Engineer: The target is acyl carrier protein from Agathobacter, and the starting design is a 94-residue minibinder. How does it sit?

Target: MSTREQLMEILEELRPDIDFENEQALIDDHIMESFDVVALVSSLADEFDITVRPKDLLPKNFNNVDAMVELIERLMEE

Starting design: SNLYVDKENLNESEIRLVLRLIKLLARLIKQAEGEPEAIRFIIKHKDDLYNLLIEQAAKKGGKKEEIREKAEEVYEEAEEDYEERLEEAIEAAQ

The predicted pose of the binder on its target:
Amino acid sequence: MSTREQLMEILEELRPDIDFENEQALIDDHIMESFDVVALVSSLADEFDITVRPKDLLPKNFNNVDAMVELIERLMEE
Amino acid sequence: SNLYVDKENLNESEIRLVLRLIKLLARLIKQAEGEPEAIRFIIKHKDDLYNLLIEQAAKKGGKKEEIREKAEEVYEEAEEDYEERLEEAIEAAQ
Repeated sequence: MSTREQLMEILEELRPDIDFENEQALIDDHIMESFDVVALVSSLADEFDITVRPKDLLPKNFNNVDAMVELIERLMEE
Repeated sequence: SNLYVDKENLNESEIRLVLRLIKLLARLIKQAEGEPEAIRFIIKHKDDLYNLLIEQAAKKGGKKEEIREKAEEVYEEAEEDYEERLEEAIEAAQ
């Protein structure tokens, strides 16, 4: 299962009401709430076995699915 | 169970999850270096989760004081770290 497919399963479980494929400002437009964001970070660390550091916690990394995939893949290489 | 949570009506286990997420942010801020935007992002989410926990604990009765006290301990233990890291990052950016 690809990184994107695994991420989409997490996102759909977290917020089934959000059209993640078409949203570009999940953080900036407050579509995701703080619980969603922090719960997502916790789930990404566990699911992908990565360490999300404070410097990675920027809106640009979470505003859309493509940005999240790029973040996850970068952290998996580190 | 699953990640979905009705934020307007949290049960006790969901409130405990919120507390764990606050603790995660407290650990992360201790590792924070030099970027005010990232530190402000962490602070916003910690404040929002704390307010959510306090509001929901007030609704739950019996366990609310115990959960609230734990949240206040975590919040107070980390508060100095949040402020210090933000001040350092702002000064470094100047």

Analyst: Every structure, gain, loss and tie described here is a computed estimate, not a measurement. The binder's first two helices cover a largely hydrophobic stretch of the target, including F35, V37, V38, P54 and L57. Its opening loop makes a backbone hydrogen bond from Y4 to target E13 and a salt bridge from K7 to target D36. Binder H45 and D48 hydrogen-bond to target S34.

Engineer: The first round tries L52E, in the binder's second helix. What happens?

Analyst: It is predicted to be very harmful. L52 has no lasting contact with the target, yet with glutamate the complex cannot be placed reliably. The contacts don't explain this, though a charge may disrupt the binder's own packing.

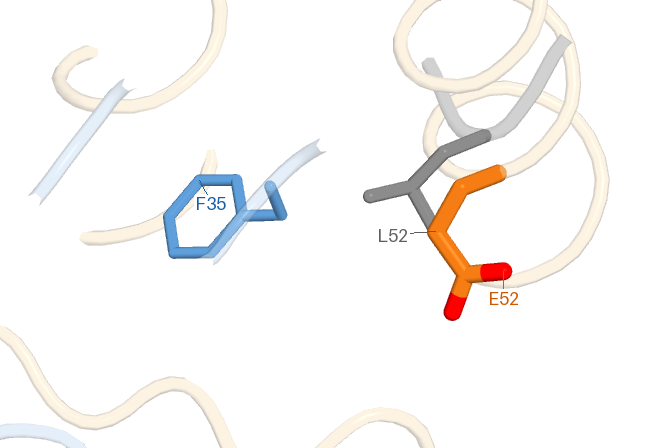
Binder L52E near target F35, with the old side chain gray, the new one orange and the target blue. These views use one predicted model apiece and draw its polar contacts as dashes; the description keeps to bonds found in a majority of the models.

Engineer: What about L3I, L28T and A38S together?

Analyst: The set is predicted to be neutral. In the opening loop, I3 keeps target L14 but loses E13. Binder T28 still meets target P54, S38 adds a hydrogen bond to that proline's backbone, and binder F41 reaches target I27. Gains and losses may cancel, and the starting design stays.

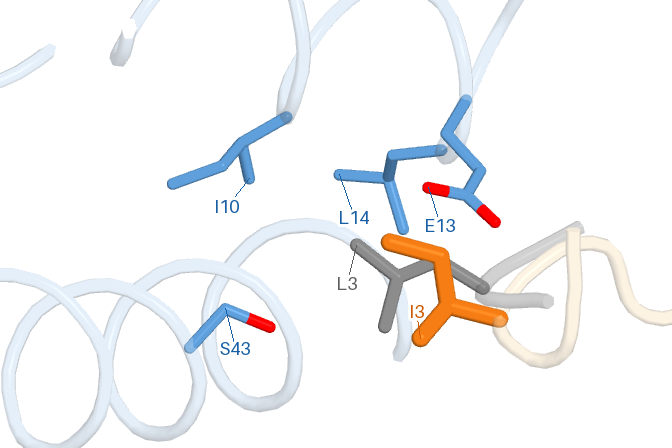
Binder L3I with target I10, E13, L14 and S43.

Engineer: And L3A alone?

Analyst: That is predicted to be harmless, with no gain to keep. Alanine only grazes target E13 and L14, which leucine rested against, while binder S1 and N2 form hydrogen bonds to target E13 and the A39 backbone, respectively. The loop seems able to compensate.

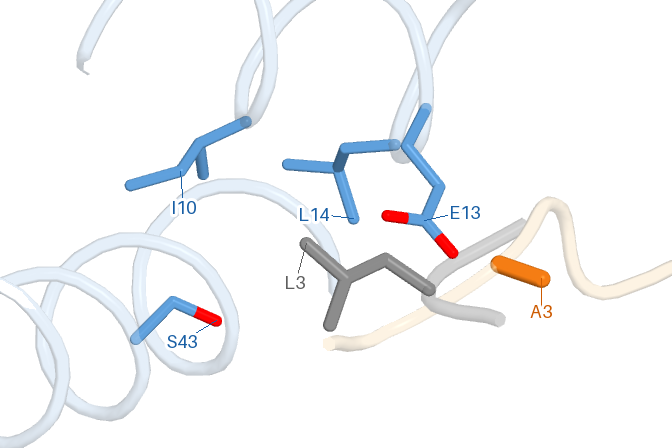
Binder L3A with target I10, E13, L14 and S43.

Engineer: How does A32I fare?

Analyst: It is expected to hurt badly. Binder A32, in the loop after the first helix, lies against target P54, and isoleucine leaves no dependable binding arrangement. There is probably too little room for a branched side chain.

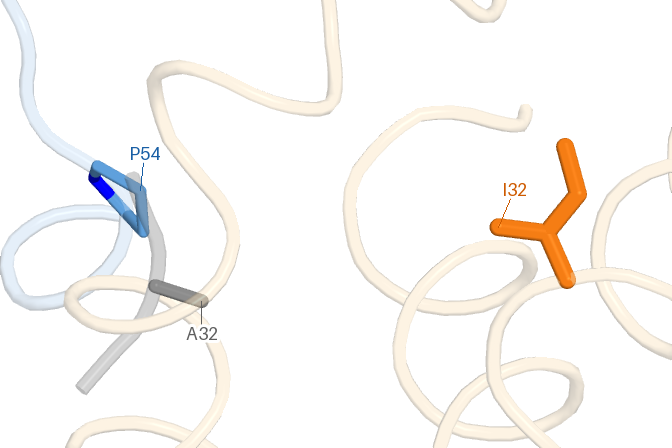
Binder A32I overlaid on the earlier design's pose, beside target P54.

Engineer: The next round combines Q31L, A32W and H45T.

Analyst: The combination is predicted to be strongly deleterious, and its position on the target becomes uncertain. Binder Q31 and A32 originally meet target P54, while H45 touches target S34, V37 and V38. Tryptophan could crowd the proline, but the effects can't be separated.

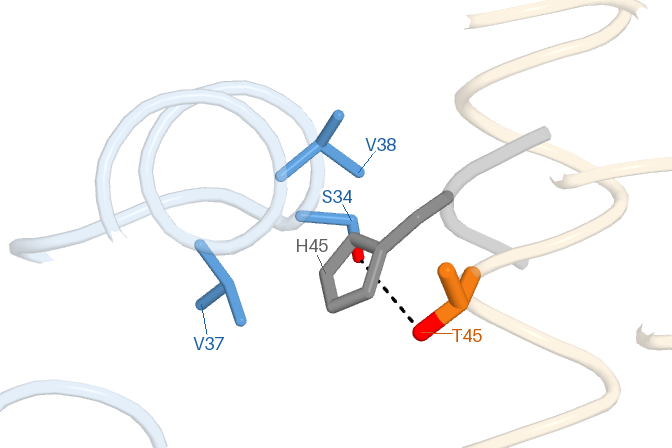
Binder H45T with target S34, V37 and V38.

Engineer: What does L25A do?

Analyst: It is predicted to be very harmful. Leucine reaches from the binder's first helix to target V38, and with alanine no convincing complex emerges. Shortening the side chain likely leaves a cavity in the hydrophobic interface.

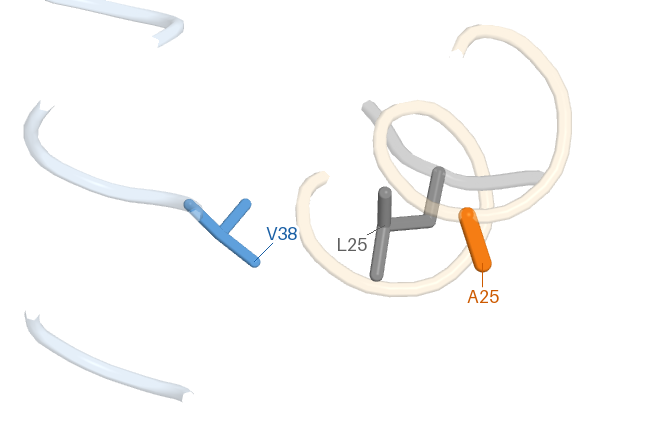
Binder L25A overlaid on the earlier design's pose, beside target V38.

Engineer: And L17K, on the same helix?

Analyst: The substitution is predicted to be neutral, so it isn't kept. Lysine touches target F35 as leucine did, perhaps using its hydrocarbon stem while the charge stays in water. Elsewhere, binder E35 meets target K55, and binder A38 loses target L58.

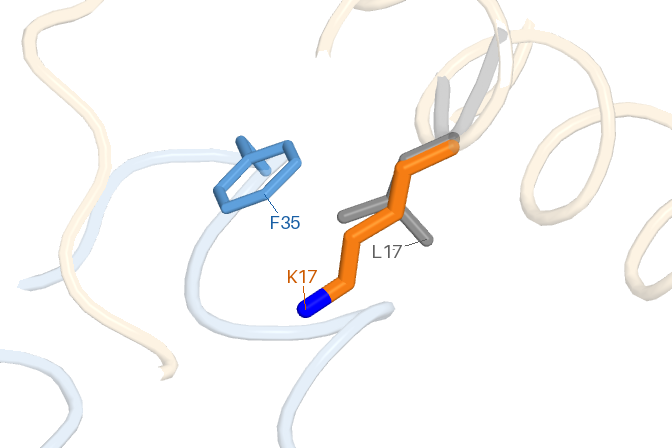
Binder L17K beside target F35.

Engineer: What comes of I15L?

Analyst: It is predicted to be helpful, and this becomes the best design so far. Neither side chain makes steady contact with the target, so the interface offers no explanation. Leucine generally suits helices better than isoleucine and might steady the binder's first helix.

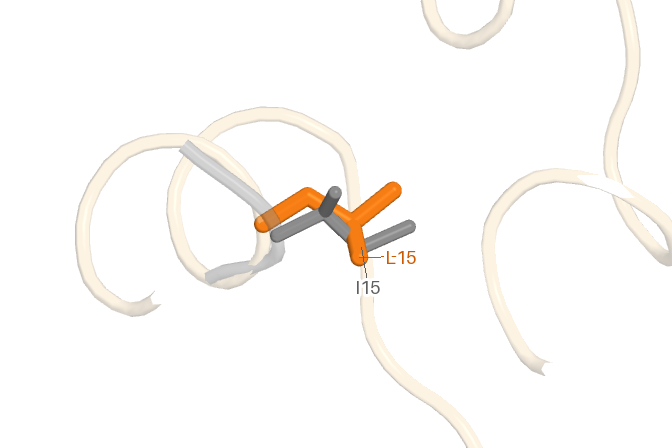
Binder I15L, with no target residue close enough to draw.

Engineer: With L15 in place, what about L49F?

Analyst: That is expected to hurt severely. Leucine in the binder's second helix nestles against target F35 and V38, whereas the phenylalanine variant has no reliable placement. The rigid ring is just as nonpolar but may not fit the space.

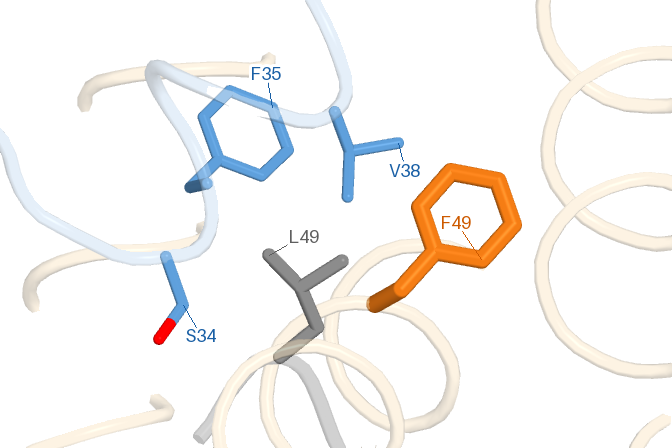
Binder L49F with target S34, F35 and V38.

Engineer: How about E14D, P36E and E76K?

Analyst: Together they are predicted to be highly deleterious, leaving the binding arrangement unclear. These positions, one in each of the binder's first three helices, had no steady hold on the target, so contacts don't account for the loss.

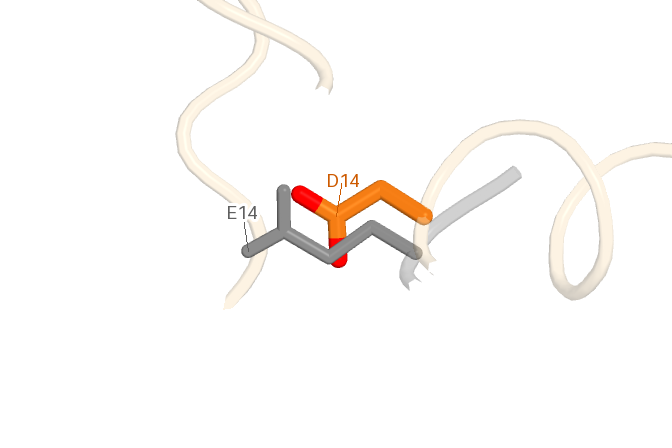
Binder E14D, with no target residue close enough to draw.

Engineer: Another round brings Q31E, K63E and A78G.

Analyst: This set is predicted to be very harmful. Binder E31 still touches target P54, and the other positions, in the third helix, stay off the interface. Added negative charge near an acidic target could matter, as could glycine loosening the helix, but neither is isolated.

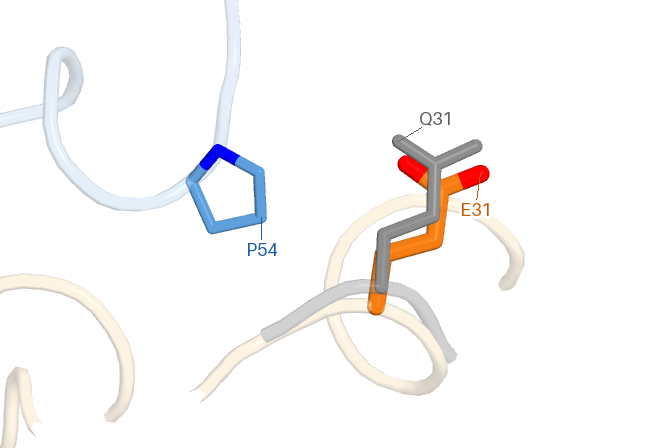
Binder Q31E beside target P54.

Engineer: What happens with N2S, L24V and A32V?

Analyst: They are expected to hurt greatly, with no trustworthy complex formed. Beforehand, binder N2 only brushes target E13, L24 meets target S42, and A32 meets target P54. Crowding by valine would fit the A32I result, though the other substitutions may contribute.

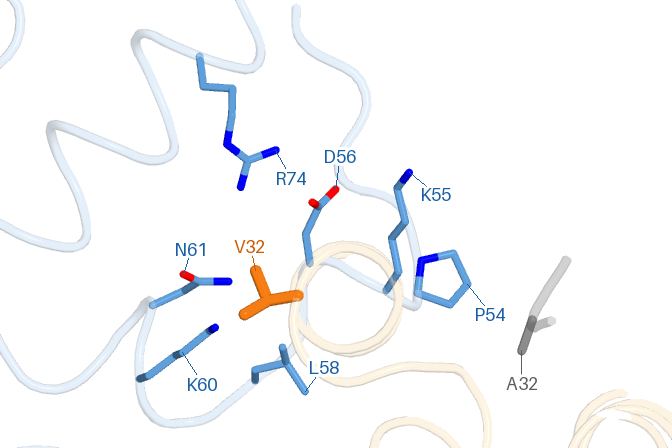
Binder A32V overlaid on the earlier design's pose, near target P54, K55, D56 and L58.

Engineer: And I42L?

Analyst: It is predicted to be strongly deleterious. Both side chains reach from the binder's second helix to target P54 and L57, so the contacts don't reveal why. Isoleucine's branching may simply fit this spot more closely.

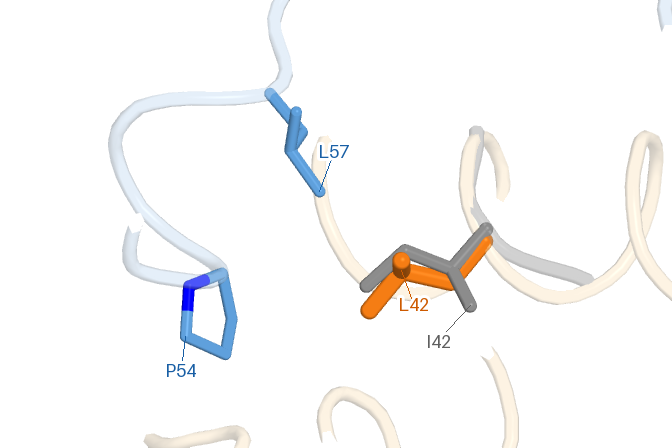
Binder I42L with target P54 and L57.

Engineer: What about K7R, E35S and E37D?

Analyst: The trio is predicted to be very harmful, and the binder's placement becomes doubtful. In the best design so far, K7 forms salt bridges with target E33 and D36 and touches F35, despite the nearby positive R15. Binder E35 skims target K55, and E37 meets target L58. Arginine preserves the charge, but may alter the geometry; no single cause can be assigned.

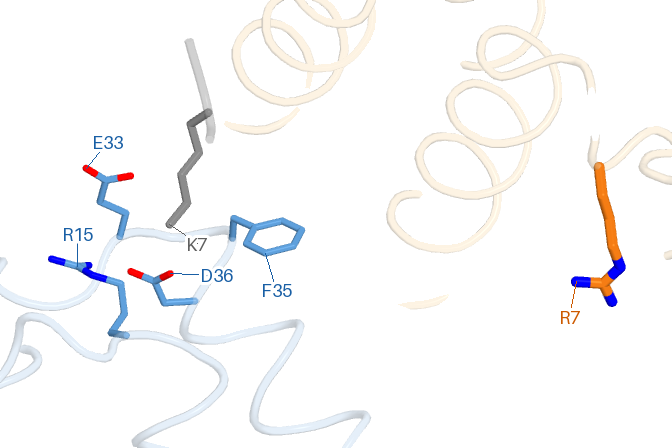
Binder K7R overlaid on the earlier design's pose, with target R15, E33, F35 and D36.

Engineer: How does L24S do?

Analyst: It is expected to hurt a great deal. Leucine on the binder's first helix lies against target S42, while serine loses that contact and scarcely reaches target V38. A small polar side chain probably covers this surface poorly.

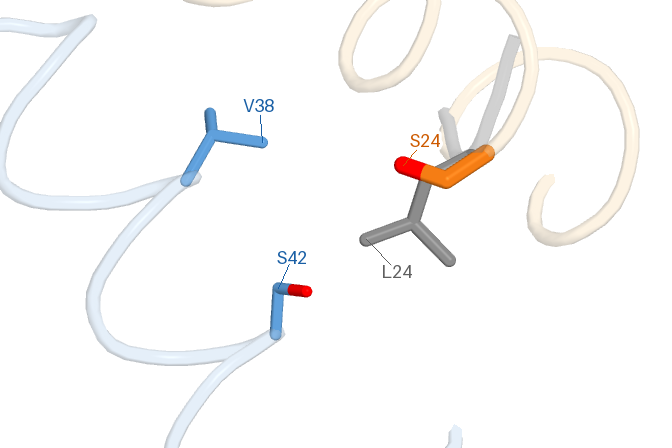
Binder L24S with target V38 and S42.

Engineer: Then L3Q, A32Y and F41W?

Analyst: That combination is predicted to be highly deleterious, with no dependable pose. Binder L3 had touched target E13 and L14, A32 target P54, and F41 target I27, V37, L57 and P59. Either larger ring could overfill its site, but this round can't distinguish the causes.

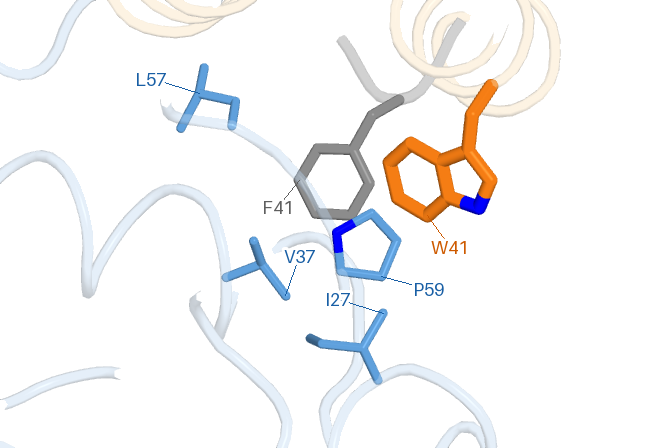
Binder F41W overlaid on the earlier design's pose, with target I27, V37, L57 and P59.

Engineer: What do H45L, K64Y and E65D do?

Analyst: They are predicted to be beneficial, and join I15L in the best design so far. Binder L45 gives up histidine's hydrogen bond to target S34 but still lies against S34, V37 and V38. Binder K44 now hydrogen-bonds to that serine, and F41 gains target L58. Leucine plausibly suits the valines, though Y64 and D65, off the interface in the third helix, may share the credit.

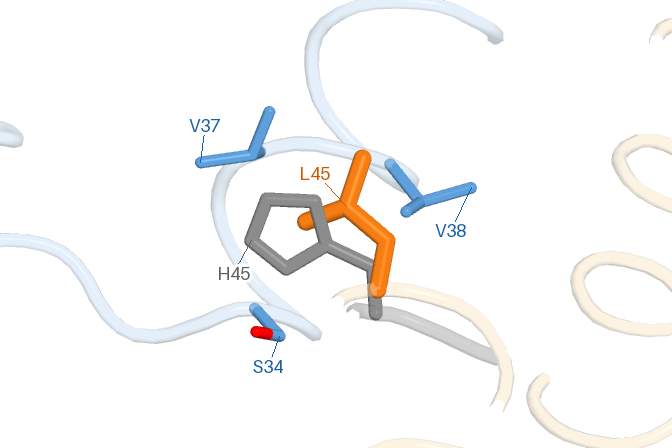
Binder H45L with target S34, V37 and V38.

Engineer: And L21D on that design?

Analyst: It is predicted to be harmful and isn't kept. Leucine on the binder's first helix touches target F35, V38 and A39, while aspartate retains only V38. Binder L17 also loses target F35 and L25 loses V38, although binder E37 gains target P59. A charge on this greasy patch probably unsettles the neighboring packing.

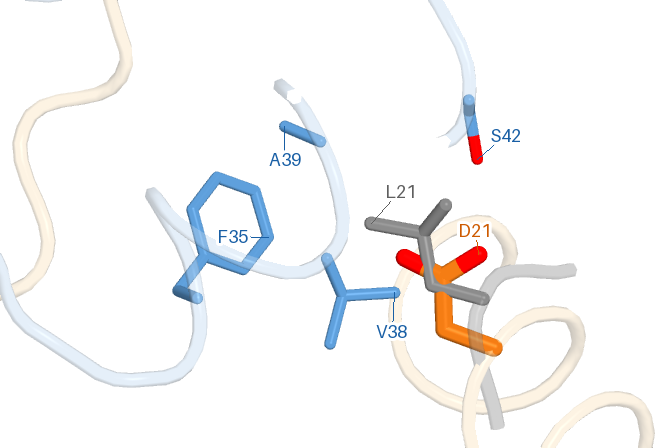
Binder L21D with target F35, V38, A39 and S42.

Engineer: Which design comes out best overall?

Analyst: The one carrying I15L, H45L, K64Y and E65D. It is predicted to be much better than the start, with a confidently modelled interface.

Final design: SNLYVDKENLNESELRLVLRLIKLLARLIKQAEGEPEAIRFIIKLKDDLYNLLIEQAAKKGGKYDEIREKAEEVYEEAEEDYEERLEEAIEAAQ

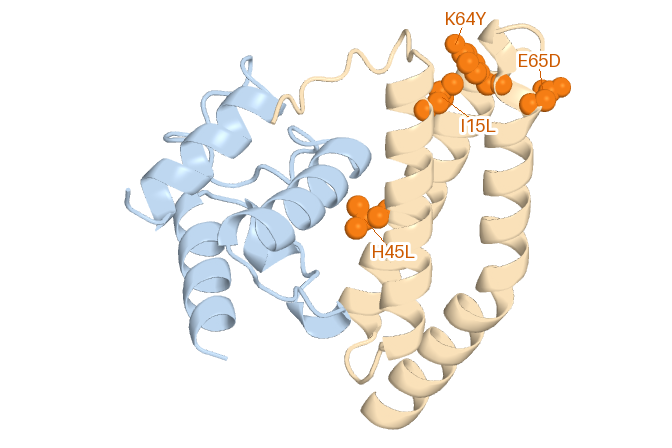
The whole final complex, with the target pale blue, the binder pale orange and side chains that differ from the start as orange spheres.

Engineer: So what does this target want from a binder?

Analyst: The predictions favor closely fitted hydrophobic side chains. Binder L21, L25, L45 and L49 cover the target's surface around F35 and V38, while F41 and I42 cover the region around L57. Isoleucine is preferred over leucine at binder position 42, and a small alanine at 32 beside target P54. Leucine is favored at 15 and 24, even though neither steadily touches the target in the final model.

Around this center, the favored design keeps polar contacts: binder K7 with target E33 and D36, binder K44 and D48 with target S34, and the binder's Y4 backbone with target E13. These are never tested singly. Binder positions 3 and 17 appear more tolerant.

The predictions argue against negative charge at binder positions 21 and 52, very small side chains at 24 and 25, and extra bulk at 32 and 49.